Designing a minibinder against a Chelativorans response regulator

The binder covers a helix of this Chelativorans response regulator, along with neighbouring loops. The surface combines hydrophobic side chains with several arginines.

Target sequence: MNQVLVVADSPILRIVVARTLERIYLKPIPVRPDVAVTTLASRRPSTVIFDAATDDEFLDPLLAELSRLRRGSQEVLPRVLMIEEPDQEDLKPGFAGLVDARIAKPITPDTLQPVIERLIGR

Starting binder, 78 residues: SRRRRRRRQIRELRRLLIKALEALDNGDEDELEEAVEKLFDALEEMQADGIDDEDFSPEDRELFEKFLEKEDEFEASQ

Predicted complex (target, then binder):
Amino acid sequence: MNQVLVVADSPILRIVVARTLERIYLKPIPVRPDVAVTTLASRRPSTVIFDAATDDEFLDPLLAELSRLRRGSQEVLPRVLMIEEPDQEDLKPGFAGLVDARIAKPITPDTLQPVIERLIGR
Amino acid sequence: SRRRRRRRQIRELRRLLIKALEALDNGDEDELEEAVEKLFDALEEMQADGIDDEDFSPEDRELFEKFLEKEDEFEASQ
Repeated sequence: MNQVLVVADSPILRIVVARTLERIYLKPIPVRPDVAVTTLASRRPSTVIFDAATDDEFLDPLLAELSRLRRGSQEVLPRVLMIEEPDQEDLKPGFAGLVDARIAKPITPDTLQPVIERLIGR
Repeated sequence: SRRRRRRRQIRELRRLLIKALEALDNGDEDELEEAVEKLFDALEEMQADGIDDEDFSPEDRELFEKFLEKEDEFEASQ
């Protein structure tokens, strides 16, 4: 399974991440935050990339669902990559262990690709 | 300057995005392929310097959203 859910309010960020994923032969599922949990449930991606700038109204339910799924998985799936501002505050304590990798904005293909490859086991 | 170069890049992206949207509306696959290829080449050039959401107007961001929606609809119809 090579599907990667990409959650961001910014359409530019969704497009940039999606194209980087396509170049390394992964299938991006770019979504707005308000449908992220529903899409996670229906598409069952092995990896989730999310923008930490996402409004808490949508981010908190997403993180809660990811935590639930990972507790039920022996392989600790989905893998989780957080895109953050350079001075991003930490996630709430209950979610700190959820994030497998982090990358700070601004995002370029050169900075994003190796982080994704390391995250998914190359 | 860096700011002037960035504004030129955004104008070119906007032009290419509009062409891609028109191609989707017309069902012109050859025009779409050409516009999309150029659009992503231009995005890759900007990615080398980092893309900042602040560089795009709300109107430009809406055009990108429309492109994503139409592209998704196109894929679903195949």

Every structure and binding effect here is computed, not measured. Each mutant is built on the best design so far, the template, and compared with it. Swaps are always in the binder.

1. Binder loop residue Phe56 rests on target Ile12, while Glu65, in helix 3, touches target Pro11 and forms salt bridges with Arg14 and Arg32. How does predicted binding shift with F56E/E65K? Sharply downward, with no reliable pose. Lysine facing arginines and a charge beside Ile12 could each be responsible.

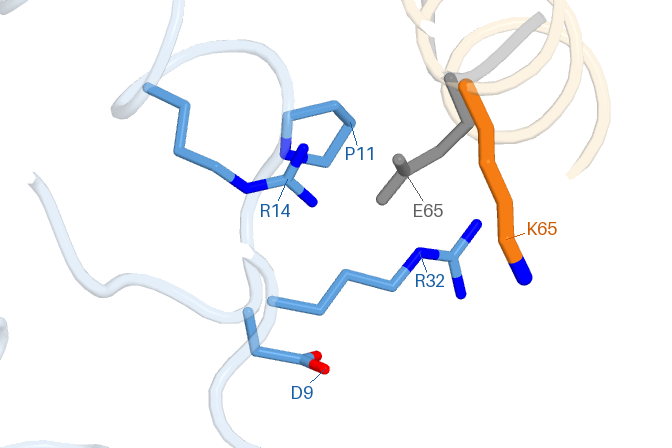
E65K laid onto the earlier pose near target Asp9, Pro11, Arg14 and Arg32, with the old side chain gray, the new one orange and target residues blue. Each close-up shows one of several predicted models, with close polar atoms joined by dashes; only those that persist from model to model count as bonds in the text.

2. Binder Phe64, in helix 3, lies against target Pro11, Ile12 and Ile15. What happens to binding with F64Q? It is predicted to increase, and this mutant becomes the template. Glutamine keeps those partners, while binder Val36, Phe40 and Leu43 gain contacts with target Arg19, Pro109 and Ile12, respectively. A slimmer side chain may let helix 2 settle closer.

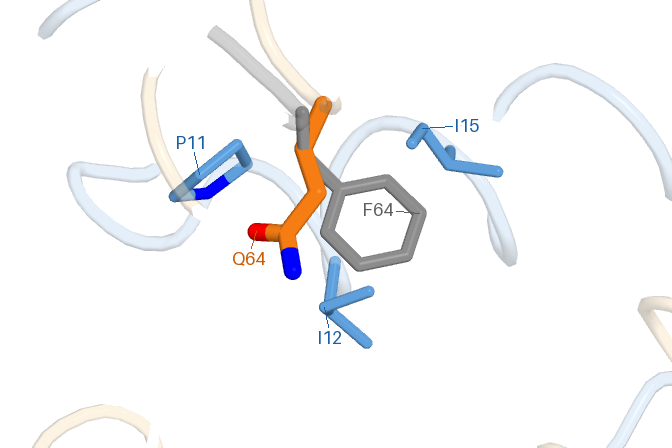
F64Q with target Pro11, Ile12 and Ile15.

3. Binder Gln64 now occupies that same patch. What does Q64W do to predicted binding? It impairs it severely, leaving no convincing pose. Tryptophan is probably too bulky here.

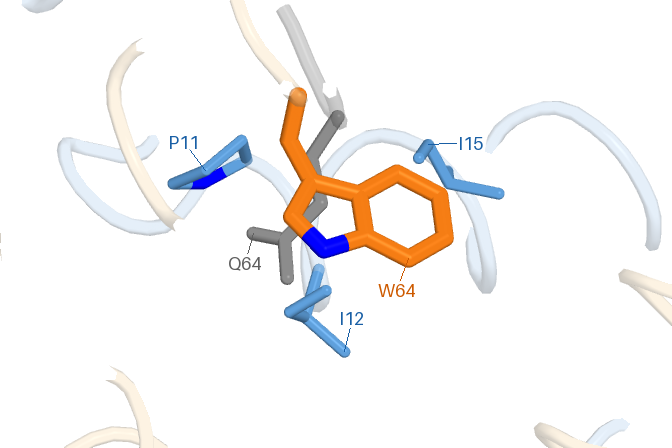
Q64W with target Pro11, Ile12 and Ile15.

4. Near Gln64, binder Phe67 touches target Ile15. Does Q64F/F67Y leave the target bound more firmly? No, about as firmly in the model, so the template stays. Both positions keep their partners, but the contacts gained in mutant 2 disappear. Tyr67 might offset the return of Phe64, though it is never tried alone.

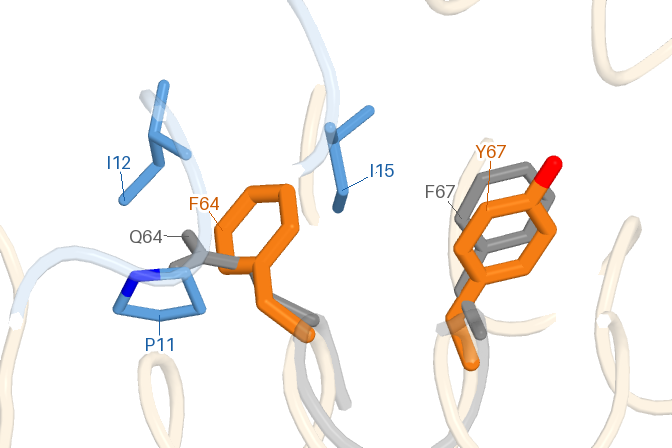
Q64F/F67Y with target Pro11, Ile12 and Ile15.

5. Binder Gln47, in helix 2, hydrogen-bonds to the backbone of target Ile107, and loop residue Asp53 to target Ser10. Is Q47T/D53E a gain, a loss or a wash? A predicted gain, and both swaps carry forward. Thr47 sits against target Val16 and Thr108, and Glu53 keeps the Ser10 bond, although binder Val36 and Phe40 lose their recent contacts. Threonine's methyl group may suit Val16, but neither swap can be credited separately.

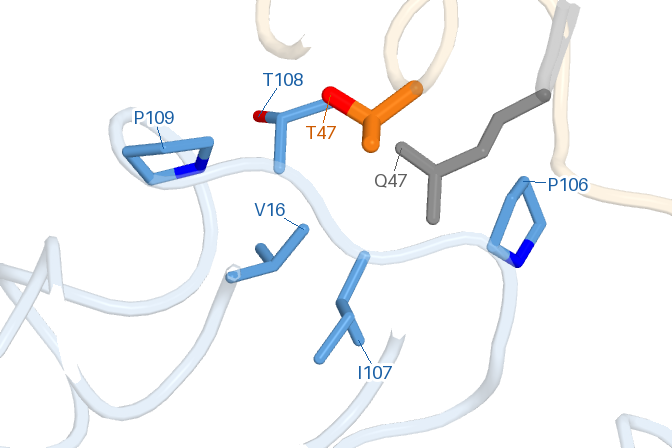
Q47T with target Val16, Pro106, Ile107, Thr108 and Pro109.

6. Binder Leu13, in helix 1, only grazes target Ile12. Would L13Y make a poorer binder? Yes, a far poorer one by prediction, with no dependable pose. The larger, more polar side chain may disrupt the binder's own packing.

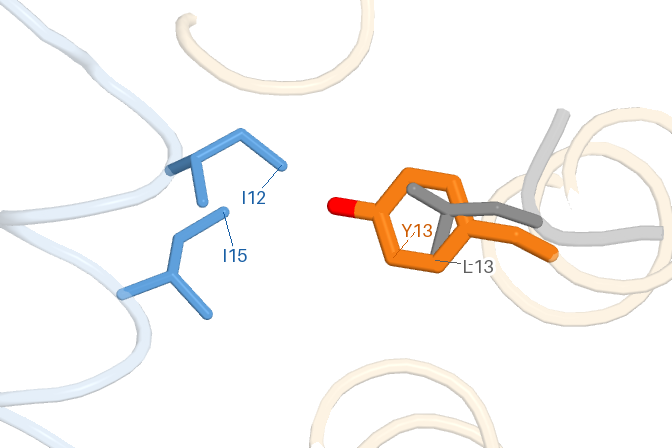
L13Y with target Ile12 and Ile15.

7. Binder Phe67 still leans on target Ile15. Which way does F67I shift modelled binding? Steeply downward. Isoleucine keeps the contact, but binder Phe40 leaves Ile15 as helix 2 picks up other contacts. With tyrosine tolerated in mutant 4, an aromatic ring seems to matter here.

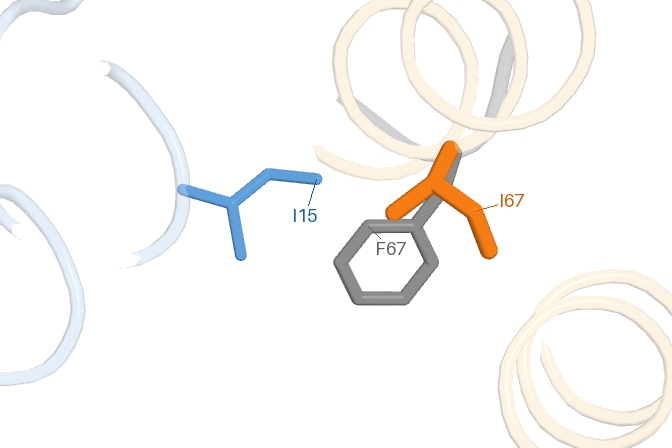
F67I with target Ile15.

8. Binder Arg6, in helix 1, has no lasting contact with the target. What happens when R6M is introduced? Predicted binding decreases greatly. Methionine makes no steady contact either, and binder Thr47 loses target Thr108. The contacts do not explain so large a drop.

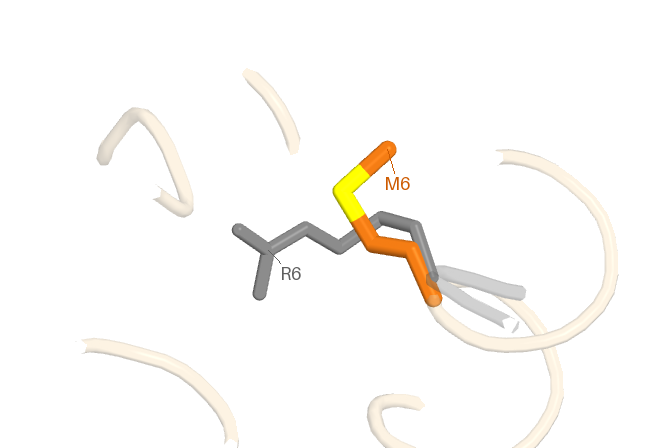
R6M, with the old binder laid onto the new pose and no target residue close enough to draw.

9. In binder helix 2, Ala35 makes no steady target contact, Phe40 touches target Ile15 and Arg19, and Thr47 touches Val16 and Thr108. What is the effect of A35L/F40I/T47V? It badly impairs computed binding. Leu35 stays off the target, Ile40 keeps only Arg19, and Val47 moves to target Pro106. Losing threonine's hydroxyl or crowding the binder at position 35 could be the cause.

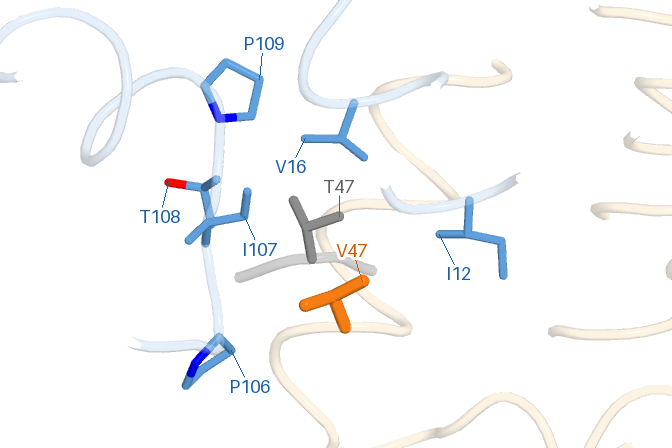
T47V with target Ile12, Val16, Pro106, Ile107, Thr108 and Pro109.

10. Binder Phe40 and Phe67 share target Ile15, and Phe40 also reaches Arg19. Does F40N/F67N hold the target more firmly? No, much less firmly in the prediction, which finds no trustworthy pose. Small polar amides probably cover this hydrophobic surface poorly.

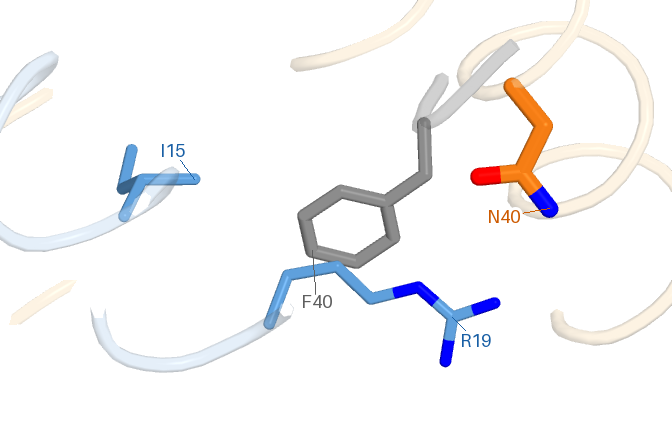
F40N laid onto the earlier pose near target Ile15 and Arg19.

11. Binder Leu13 brushes target Ile12, and loop residue Gly50 brushes target Pro106. Is L13F/G50W a gain, loss or wash? A predicted loss. Both rings make fuller contact with those partners, and binder Gln64 gains Ile15 and a hydrogen bond to the Ile12 backbone, while Phe40 loses Ile15. Strain from added bulk, or from replacing a flexible glycine, may outweigh the new contacts.

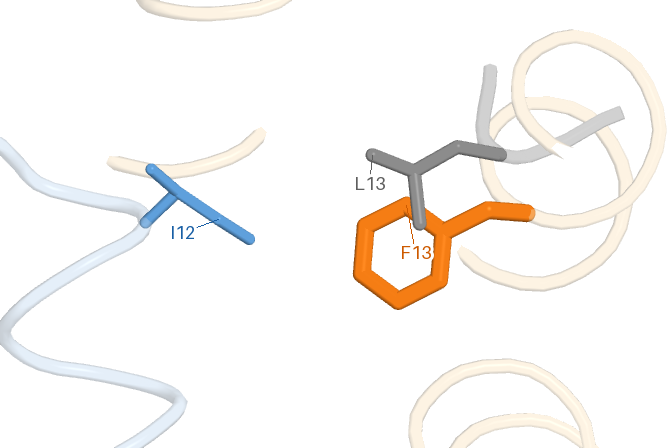
L13F with target Ile12.

12. Binder Glu44, in helix 2, sits near the like-charged target Asp110, Glu53 bonds to Ser10, and Phe56 covers Ile12. Suppose E44Y/E53I/F56I were present: would the binder be poorer? Yes, it is predicted to be much poorer, with no credible pose. Any relief of repulsion may be outweighed by losing the loop's hydrogen bond and ring, or by tyrosine's bulk.

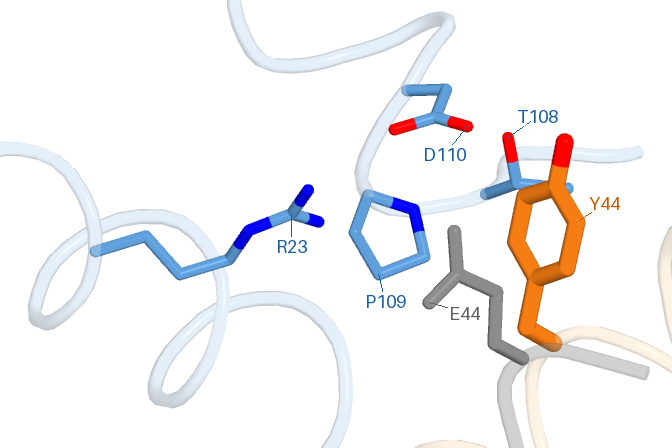
E44Y laid onto the earlier pose near target Arg23, Thr108, Pro109 and Asp110.

13. In binder helix 2, Leu32 has no steady target partner, Leu43 touches target Ile12, and Glu44 still faces Asp110. How does L32V/L43A/E44I shift predicted binding? Upward, and all three swaps enter the template. Val32 stays clear, Ala43 makes only light contacts, and Ile44 nestles against target Val16 and Pro109. Binder Glu37 gains a salt bridge to Arg19, binder Leu13 settles on Ile12, and Thr47 trades Thr108 for the target's Leu13. Replacing repulsion with hydrophobic packing plausibly helps, though no mutant isolates it.

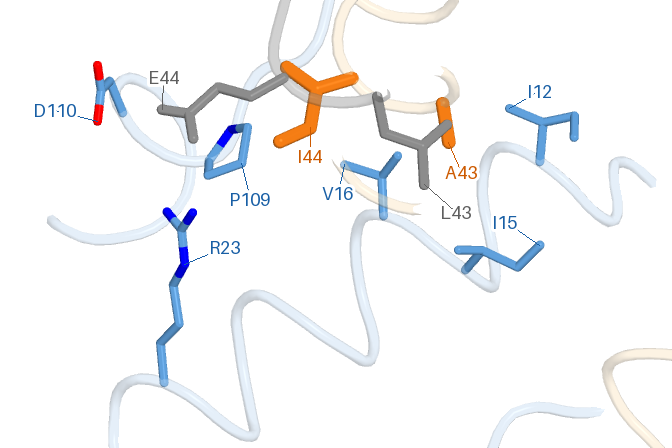
E44I/L43A with target Ile12, Ile15, Val16, Arg23, Pro109 and Asp110.

14. Binder Glu53 both touches and hydrogen-bonds to target Ser10. What happens with E53N? Modelled binding stays about the same, and the template keeps glutamate. Asparagine retains the contact without the bond, while packing around target Ile12 and Leu13 thins somewhat. That bond appears dispensable.

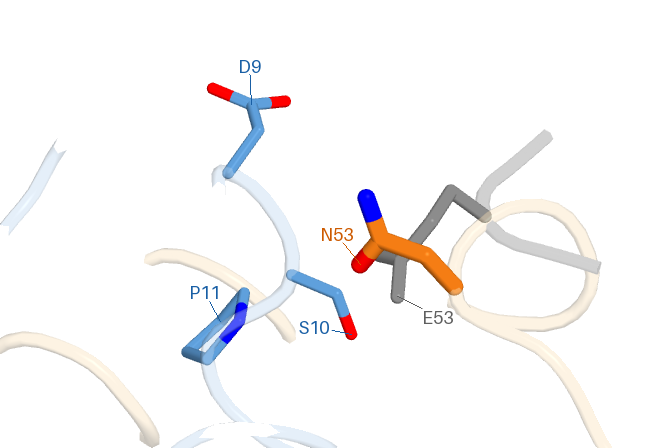
E53N with target Asp9, Ser10 and Pro11.

15. Binder Phe40 now spans target Val16, Arg19, Arg23 and Pro109. What does F40I alone do? It improves predicted binding and is carried forward. Isoleucine touches only Arg19, and binder Glu37 loses its salt bridge, so the contacts do not account for the gain. Mutant 9 included this swap too, so its companions or its different template probably explain that result.

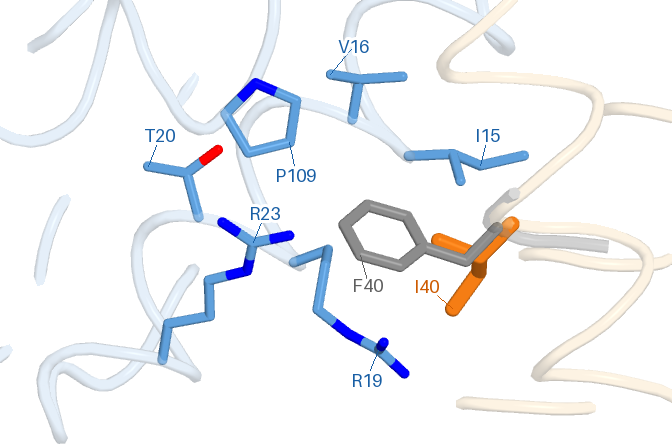
F40I with target Ile15, Val16, Arg19, Thr20, Arg23 and Pro109.

16. Binder Leu13 rests on target Ile12, while Asp49 in helix 2 and Asp52 in the loop lack steady target contacts. Does L13Y/D49N/D52S bind more firmly? No, far less firmly, as computed. Tyr13 merely skims Ile12 and Ile15, and Asn49 and Ser52 stay off the target. Despite new contacts elsewhere, binder Ile44 and Thr47 both lose target Val16. Mutant 6 makes tyrosine the likeliest cause.

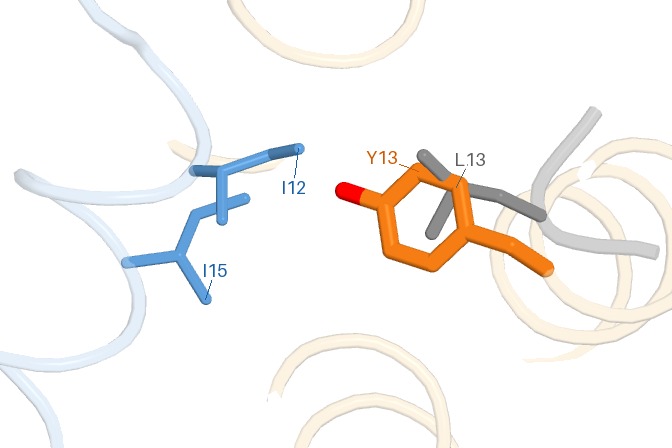
L13Y with target Ile12 and Ile15.

17. Binder Glu65 touches target Pro11 and Arg32 and forms a salt bridge with Arg14. Is E65W a gain, loss or wash? A large predicted loss. Tryptophan lies against Arg14, Val31 and Arg32 without the salt bridge, and binder Ile44, Thr47 and Ile51 each lose a contact. Packing apparently cannot replace the negative charge.

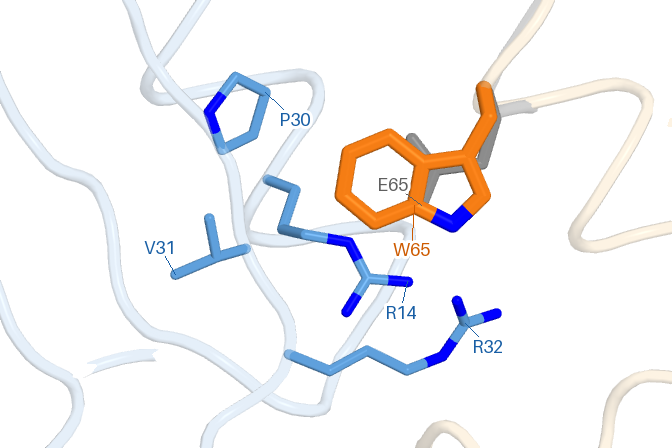
E65W, with the old binder laid onto the new pose, near target Arg14, Pro30, Val31 and Arg32.

The best design is mutant 15, carrying L32V/F40I/L43A/E44I/Q47T/D53E/F64Q. It is predicted to bind far better than the start, with a confidently modelled interface.

Final sequence: SRRRRRRRQIRELRRLLIKALEALDNGDEDEVEEAVEKLIDAAIEMTADGIDEEDFSPEDRELQEKFLEKEDEFEASQ

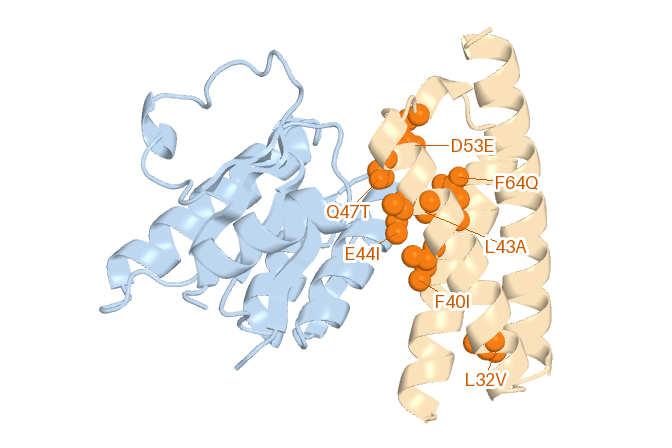
The final complex, with the target pale blue, the binder pale orange and side chains that differ from the start as orange spheres.

The predictions favor hydrophobic cover for target Pro11, Ile12, Ile15 and Val16, supplied by binder Leu13, Ile44, Ile51, Phe56, Leu68 and an aromatic ring at 67. Moderate size suits positions 40 and 64, where isoleucine and glutamine each do better than phenylalanine as single swaps. Around this patch, binder Glu65 pairs with target Arg14, Arg61 with Asp9, and Thr47 bonds to the Ile107 backbone. Position 53, beside Ser10, accepts glutamate or asparagine.

The predictions disfavor tyrosine at binder position 13, tryptophan at 64, isoleucine at 67, asparagine at both 40 and 67, and loss of the acid at 65. Arg6 is best kept despite having no steady target contact.